# Nanobody Substitutions Against Ferrous Iron Transport Protein A

The target, bacterial ferrous iron transport protein A: MQKPCQSETCNVCQSPSTCALNTLGIGCRGNVVSVSGDSEVRRRLLEMGFCNGATVEVIRRAPLGDPIEFRLRGYHLSLRGEQAKHVTIAQT

The starting binder, a nanobody: QLQLVESGGGLVQAGGSMRLSCAASRNIGNYTVGWHRQAPGKQRELVAKIIDDITLYSDSVKGRFTISRDNTKNTVYLQMNSLKVEDTAVYYCAASDTGRGETYWGQGTQVTVSS

Backbone model:
């Protein structure tokens, strides 16, 4: 199962099959694989809906690159890259 | 027990604005608080949610509604602008901590948008 991040218009995962959500390009999509961090970080991300298998799309980045706006199963939210880095996604 | 009381609903013309309040009986700073709505004949749906300083909005309300929290008053607000007839529903406040298995609901407040 190889899902390389090859799209010129969608700069997704640099690794063979997964990457951190904060590295996903604008307009790209992925499925949540896991959430890392300490127990409080993980709890908050799961409360936001970053559960295994959830589909996430990058909508836009603020002018300074942070925060990043995502769409998560019909909802919009913004995270800083430092928060988003704890979400591991598989490119779709 | 945590009690949640919604207020601020009523009748408003399309294009208008309204602010809902959800007053909690005790500190809810550790809870995820959200607004849900249920239109006649529809299932209850999440409208907006606030976790610390992070807000989440459904596609149908993004850009028109703003959720906010005042922890000194144990109150969460939903500012609704550019209201549409399809926003007509009973709006419910909910507070949850999925790590503790606690979820509390208010009794709801009716919002009616006339064209």
């Amino acid at each position: 199962m190889q899902k390389p991040c090859q799209s010129e218009t969608c700069n997704v995962c640099q690794s063979p099959s997964t990457c951190a959500l904060n590295t996903l390009g604008i307009g790209c999509r992925g499925n949540v694989v896991s959430v890392s961090g300490d127990s409080e970080v993980r709890r908050r991300l799961l409360e936001m809906g970053f559960c295994n298998g959830a589909t996430v799309e990058v909508i836009r980045r603020a002018p300074l690159g942070d925060p990043i706006e995502f769409r998560l199963r019909g909802y919009h939210l913004s995270l800083r890259g430092e928060q988003a880095k704890h979400v591991t996604i598989a490119q779709t | 027990q945590l009690q949640l009381v919604e207020s601020g609903g009523g009748l408003v013309q399309a294009g208008g604005s309204m602010r809902l309040s959800c007053a909690a009986s005790r500190n809810i700073g550790n809870y995820t608080v959200g607004w849900h709505r249920q239109a006649p004949g529809k299932q209850r749906e999440l409208v907006a949610k606030i976790i610390d300083d992070i807000t989440l909005y459904s596609d149908s309300v993004k850009g028109r509604f703003t959720i906010s929290r005042d922890n000194t008053k144990n109150t969460v607000y939903l500012q609704m602008n550019s209201l549409k007839v399809e926003d007509t529903a009973v709006y419910y406040c909910a507070a949850s901590d999925t790590g503790r298995g606690e979820t509390y609901w208010g009794q709801g407040t009716q919002v009616t948008v006339s064209s």

The site on the target combines a helical face, carrying Arg44, Glu47 and Met48, with strands that carry Glu69, Arg71 and the stretch from Tyr75 to Leu79. The starting binder meets it mainly through CDR2, with further contacts from CDR1, CDR3 and the framework. Numbering is sequential along each chain and follows no antibody scheme.

Nothing here is measured in a lab: structures and outcomes are both computed. Each variant makes a substitution in the incumbent, the best binder so far, and is compared with it.

## CDR2 and CDR3 across the strands and helix

After Leu56Asp, does binding to the target go down?

Prediction: Yes, modelled binding goes down sharply. Leu56, in CDR2, rests against the target's Met48, Tyr75 and Leu77, a hydrophobic patch where helix and strand meet. With aspartate, the binder cannot be placed reliably. Burying a carboxylate there would strip away its water without supplying a countercharge, which probably explains the loss.

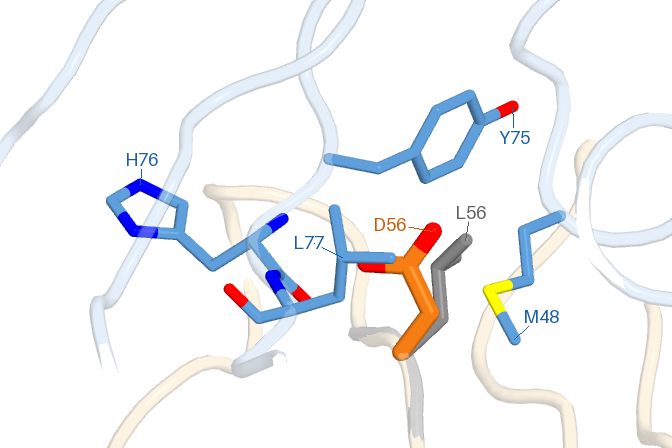
Leu56Asp is laid onto the earlier pose, with the old side chain gray, the new one orange, and target Met48, Tyr75, His76 and Leu77 blue. Dashes in these pictures mark polar contacts in a single prediction; the text follows the consensus of the predictions, so the two can differ.

Does the Leu56Asn variant bind less or more avidly than the incumbent?

Prediction: It is expected to bind far less avidly. Leucine's fit against target Met48, Tyr75 and Leu77 gives way to an uncertain binding arrangement. Asparagine is neutral and close to leucine in shape, so polarity seems enough to spoil this contact, even without a charge.

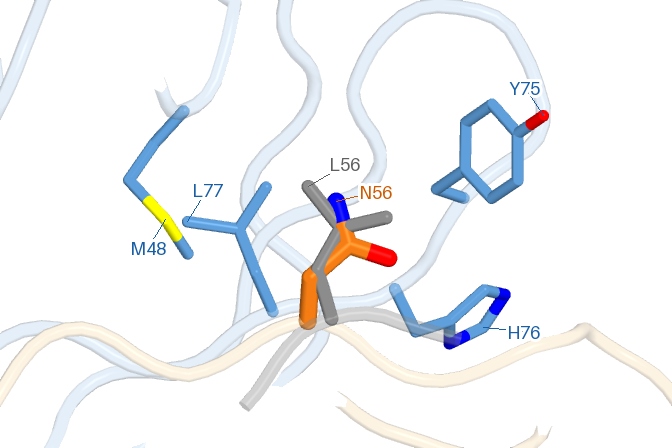
Leu56Asn is shown beside target Met48, Tyr75, His76 and Leu77.

Would Ser58Ile count as an affinity-maturing substitution?

Prediction: No, it erodes predicted affinity. Ser58, at the end of CDR2, lies against target Tyr75, whereas the isoleucine variant has no dependable pose. A larger, branched side chain may crowd the spot where the binder's backbone approaches target Gly74 and His76.

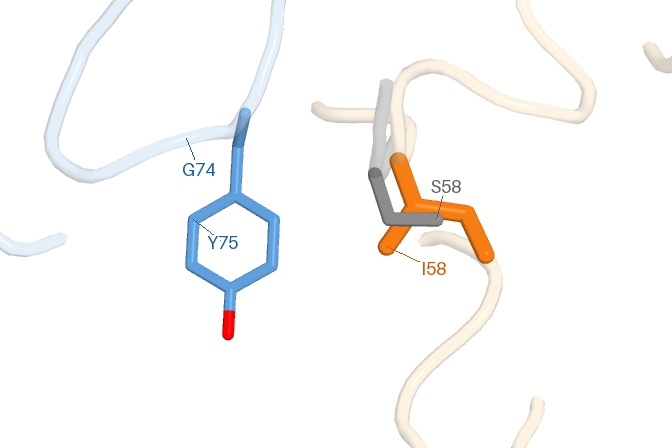
Ser58Ile appears with target Gly74 and Tyr75.

Asp97Tyr: keep or toss, as far as binding goes?

Prediction: Either, since computed binding is about the same, and the incumbent stays. Asp97, in CDR3, holds its negative charge near target Glu47. Tyrosine removes that apparent repulsion but only grazes target Arg43. Elsewhere, binder Asn30 gains a backbone hydrogen bond to Arg43, and binder Asp52 settles against target Arg44. These extra contacts bring no clear net benefit.

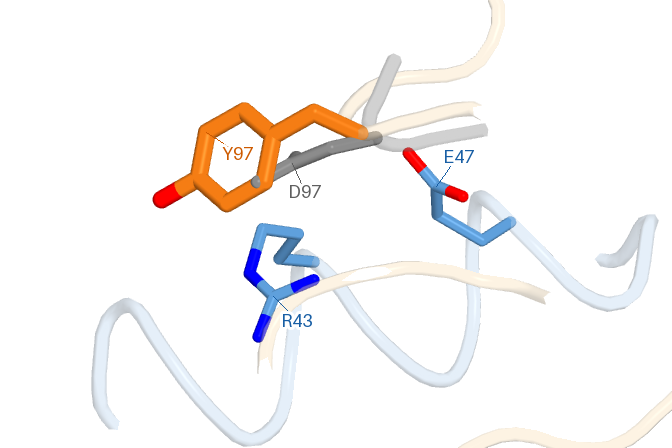
Asp97Tyr is shown with target Arg43 and Glu47.

Does binding fall after Leu56Phe?

Prediction: Yes, predicted binding falls a long way. Where leucine nestles among target Met48, Tyr75 and Leu77, phenylalanine leaves the binder without a trustworthy placement. Both residues are hydrophobic, so the likely problem is a rigid ring too large for the space.

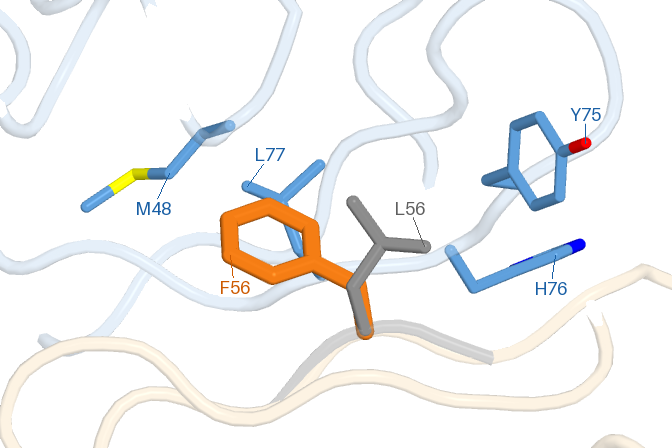
Leu56Phe is overlaid on the earlier pose, among target Met48, Tyr75, His76 and Leu77.

Compared with the incumbent, does Asp52Ile bind less or more avidly?

Prediction: Less avidly, as modelled. Asp52, in CDR2, forms a salt bridge with Arg44 on the target's helix. Isoleucine cannot pair with that charge, and the variant's position on the target becomes uncertain. Loss of the salt bridge is the simplest reading.

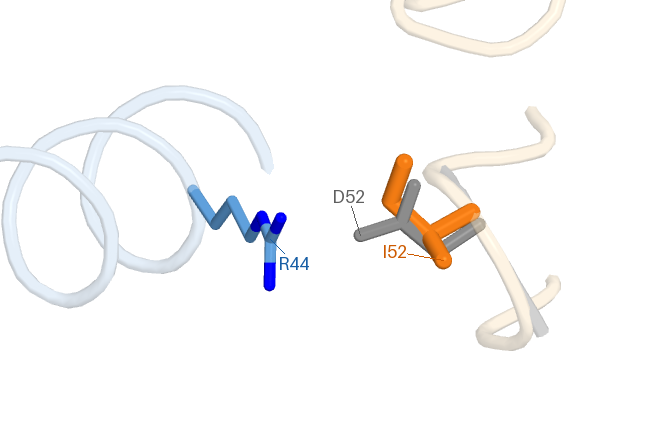
Asp52Ile is drawn next to target Arg44.

Is Gly99Lys an affinity-maturing change?

Prediction: No, computed affinity stays roughly flat, and glycine is retained. Gly99, in CDR3, has no consistent contact with the target. Lysine brings a positive charge near target Arg43 at no evident cost, perhaps because its flexible side chain can turn toward water.

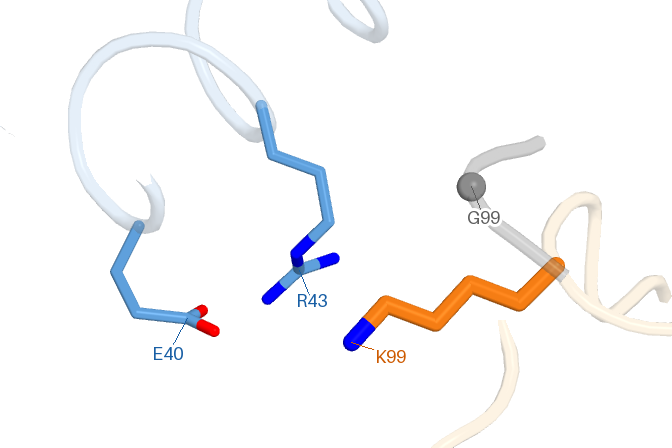
Gly99Lys is shown with target Glu40 and Arg43.

## CDR2 between target Arg44 and His76

Tyr57Gln: keep or toss?

Prediction: Either; modelled binding is essentially unaffected, so the incumbent stands. Tyr57, in CDR2, forms a backbone-to-backbone hydrogen bond with target His76, and glutamine preserves it. A bond between main chains can survive a very different side chain, which may account for the tolerance.

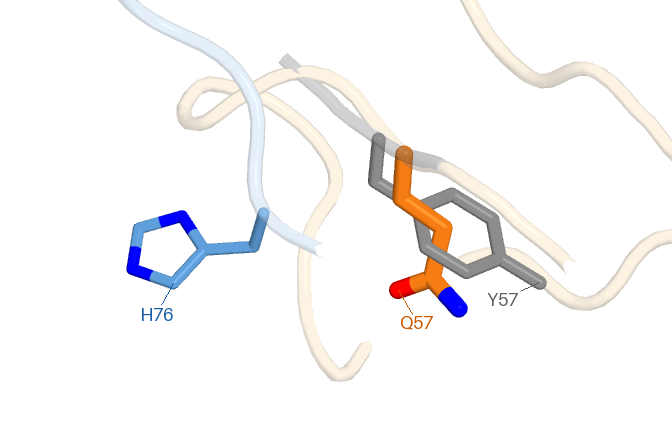
Tyr57Gln appears beside target His76.

With Leu56Thr, does binding go down?

Prediction: Yes, it is predicted to drop steeply. Leucine's contacts with target Met48, Tyr75 and Leu77 are replaced by no reliable pose. Threonine is shorter, branches next to the backbone and carries a hydroxyl. Together with aspartate, asparagine and phenylalanine, it suggests that this patch needs both leucine's nonpolar surface and its shape.

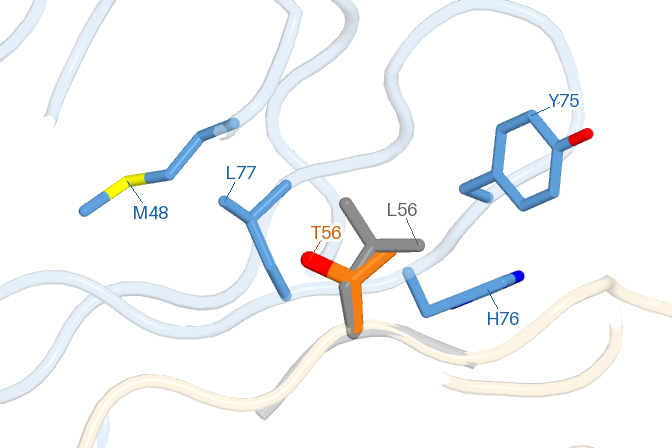
Leu56Thr is laid onto the earlier pose, with target Met48, Tyr75, His76 and Leu77.

Does the Asp52Gln variant hold the target less or more avidly than the incumbent?

Prediction: Far less avidly, by computation. Aspartate's salt bridge to target Arg44 is no longer possible, and the binder finds no convincing placement. Glutamine can form hydrogen bonds, but like isoleucine it is neutral, which points to the charge as the useful feature. The contacts do not explain why glutamine fares worse than isoleucine.

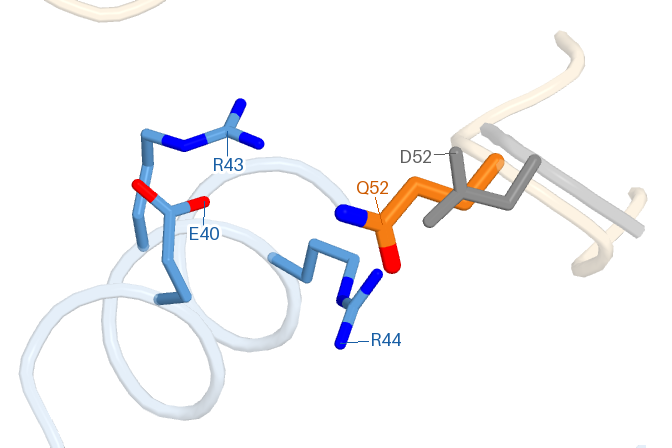
Asp52Gln is superimposed on the earlier pose, with target Glu40, Arg43 and Arg44.

Would Tyr57Met be considered affinity-maturing?

Prediction: Yes, it raises predicted affinity greatly, and this variant becomes the incumbent. The backbone bond to target His76 persists, and binder Thr55 gains a backbone-to-backbone hydrogen bond with target Ser78. Methionine may let CDR2 lie more fully along the target's strand. Any such effect seems indirect, since the new side chain adds no target contact of its own.

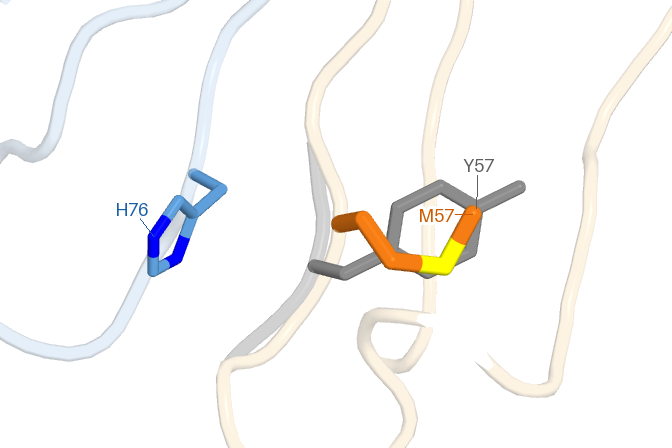
Tyr57Met is shown next to target His76.

Met57Leu: keep or toss, in terms of binding?

Prediction: Keep; modelled binding improves, and Leu57 is carried forward. Both residues make the same backbone bond to target His76, so the contacts leave the gain unexplained. With tyrosine and glutamine about level, methionine well ahead and leucine better still, a nonaromatic hydrophobic side chain may best support the local backbone shape.

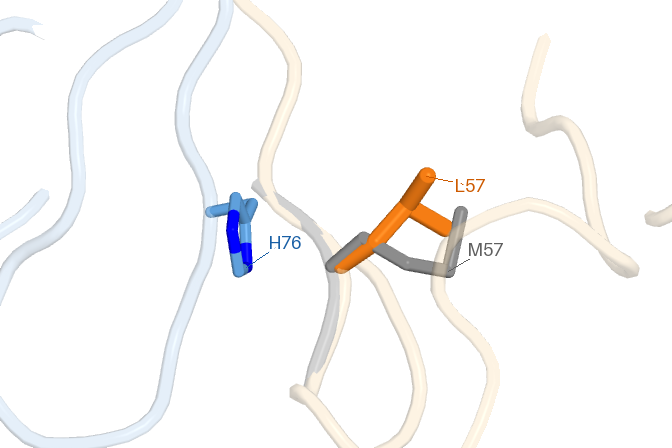
Met57Leu is drawn with target His76.

## The helical face and its surroundings

After Thr32Val, does binding decline?

Prediction: No, computed binding goes up instead, and Val32 joins Leu57 in the incumbent. Thr32, in CDR1, forms a hydrogen bond with target Glu47. Valine, of similar size but with a methyl in place of the hydroxyl, sits against both Glu47 and Met48 of the target. Nonpolar contact beside Met48 appears to be worth more than the lost hydrogen bond.

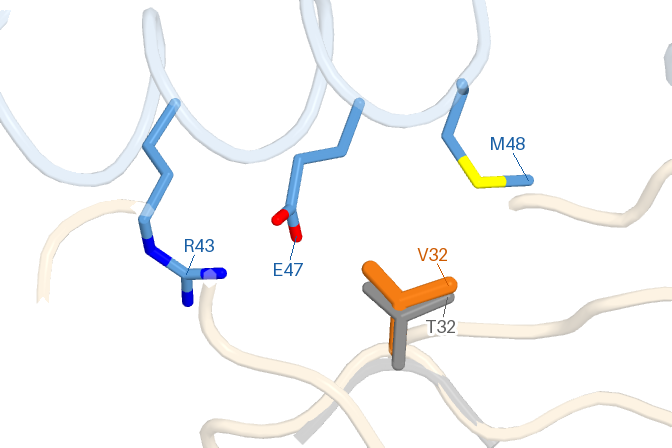
Thr32Val appears with target Arg43, Glu47 and Met48.

Is the Ile51Lys variant a less or more avid binder than the incumbent?

Prediction: It is expected to be far less avid. Ile51, in CDR2, leans on target Arg44 and Met48, while the lysine variant cannot be positioned with confidence. Lysine would put a positive charge beside both an arginine and a nonpolar methionine, probably combining repulsion with poorer packing.

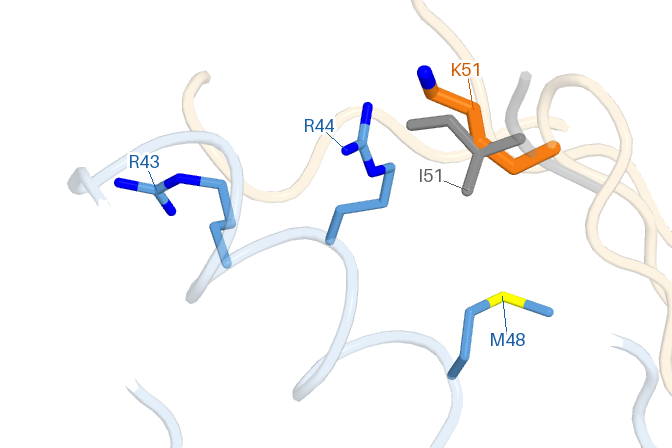
Ile51Lys is shown among target Arg43, Arg44 and Met48.

Does Asp53Gly qualify as affinity-maturing?

Prediction: Yes, modelled affinity rises, and Gly53 enters the incumbent. Before the substitution, Asp53 in CDR2 touches target Arg80 and forms a salt bridge with it. Glycine gives this up and only brushes target Ser78, but neighboring binder Asp52 gains a backbone hydrogen bond to target Gln83. Glycine allows backbone angles that other residues resist, so a more relaxed turn may outweigh the salt bridge.

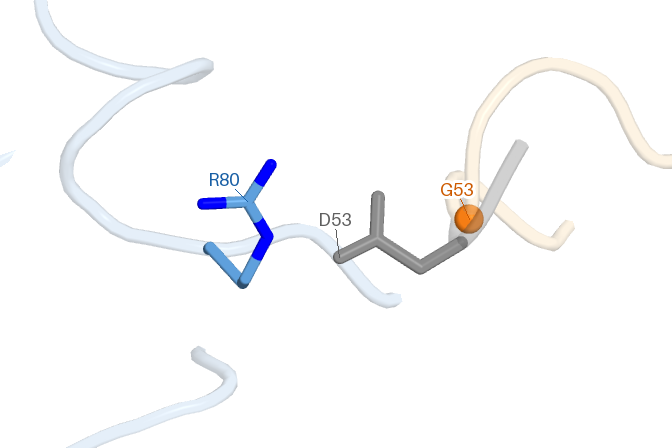
Asp53Gly is drawn beside target Arg80.

Ile54Leu: keep or toss for binding?

Prediction: Toss; predicted binding is far worse. Ile54, in CDR2, fits against target Met48, Leu79 and Gln83 in the incumbent, and the leucine variant has no credible pose. The two residues are isomers with much the same hydrophobicity, so the position of the branch probably decides the fit.

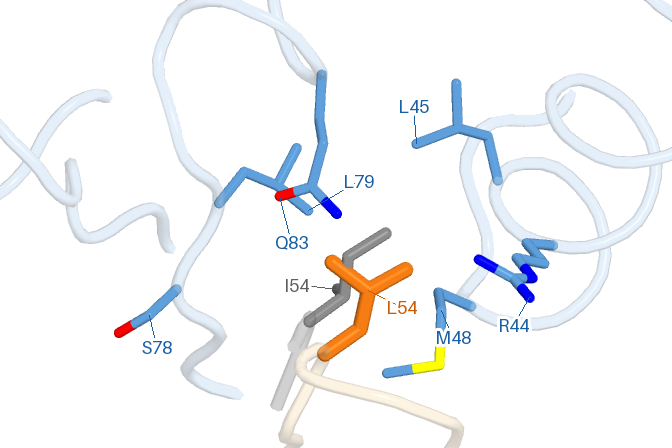
Ile54Leu appears with target Arg44, Leu45, Met48, Ser78, Leu79 and Gln83.

Does binding go down after Ser96Arg?

Prediction: No, computed binding stays about level, and the incumbent keeps serine. Ser96, in CDR3, forms a hydrogen bond with target Glu47. Arginine lies against Glu47 and forms a salt bridge with it, and binder Lys49 gains one to the same residue. However, target Arg43 loses its backbone hydrogen bond from binder Asn30, along with its packing and salt bridge with binder Asp97. The gains and losses plausibly cancel.

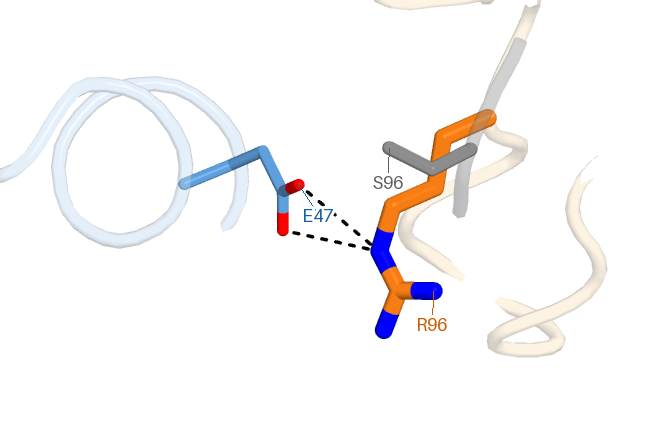
Ser96Arg is shown beside target Glu47.

## The whole interface

The best design overall is Thr32Val + Asp53Gly + Tyr57Leu. It is predicted to bind far better than the starting nanobody, and its interface is modelled with confidence.

Its sequence: QLQLVESGGGLVQAGGSMRLSCAASRNIGNYVVGWHRQAPGKQRELVAKIIDGITLLSDSVKGRFTISRDNTKNTVYLQMNSLKVEDTAVYYCAASDTGRGETYWGQGTQVTVSS

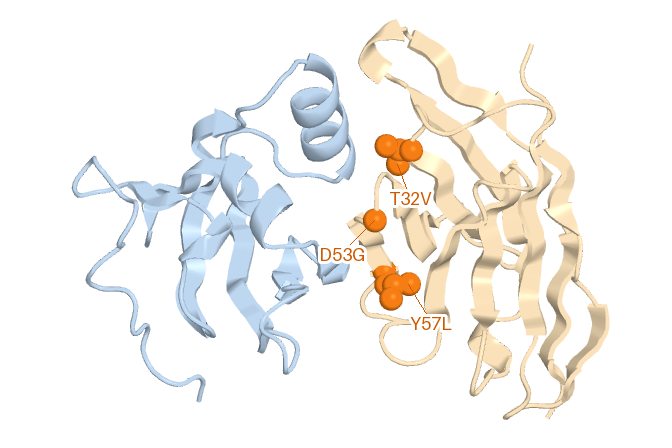
The final complex is shown with the target pale blue, the binder pale orange, and the side chains that differ from the start as orange spheres.

The predictions favor a binder that covers target Met48 and its neighbors with closely fitted aliphatic side chains: Val32, Ile51, Ile54 and Leu56. Shape appears to matter as much as hydrophobicity, with isoleucine preferred at binder position 54 and leucine at 56. Beside this core, they favor a negative charge at binder position 52, facing target Arg44.

They also favor CDR2 lying along the target's strand, with binder Thr55, Leu57 and Asp59 bonded backbone to backbone with target Ser78, His76 and Gly74, respectively. Among the residues tried in this loop, leucine does best at 57, glycine at 53 and the small serine at 58. Framework residues Asp59 and Lys62 add salt bridges to target Arg71 and Glu69, though no variant tests their worth.

The changes to avoid, according to the predictions, are polar or aromatic residues at binder position 56, lysine at 51, a neutral residue at 52, altered branching at 54 and branched bulk at 58. The charge substitutions tried at CDR3 positions 96, 97 and 99 make little difference, so predicted affinity seems to rest mainly on how well CDR2 and nearby Val32 fit the target.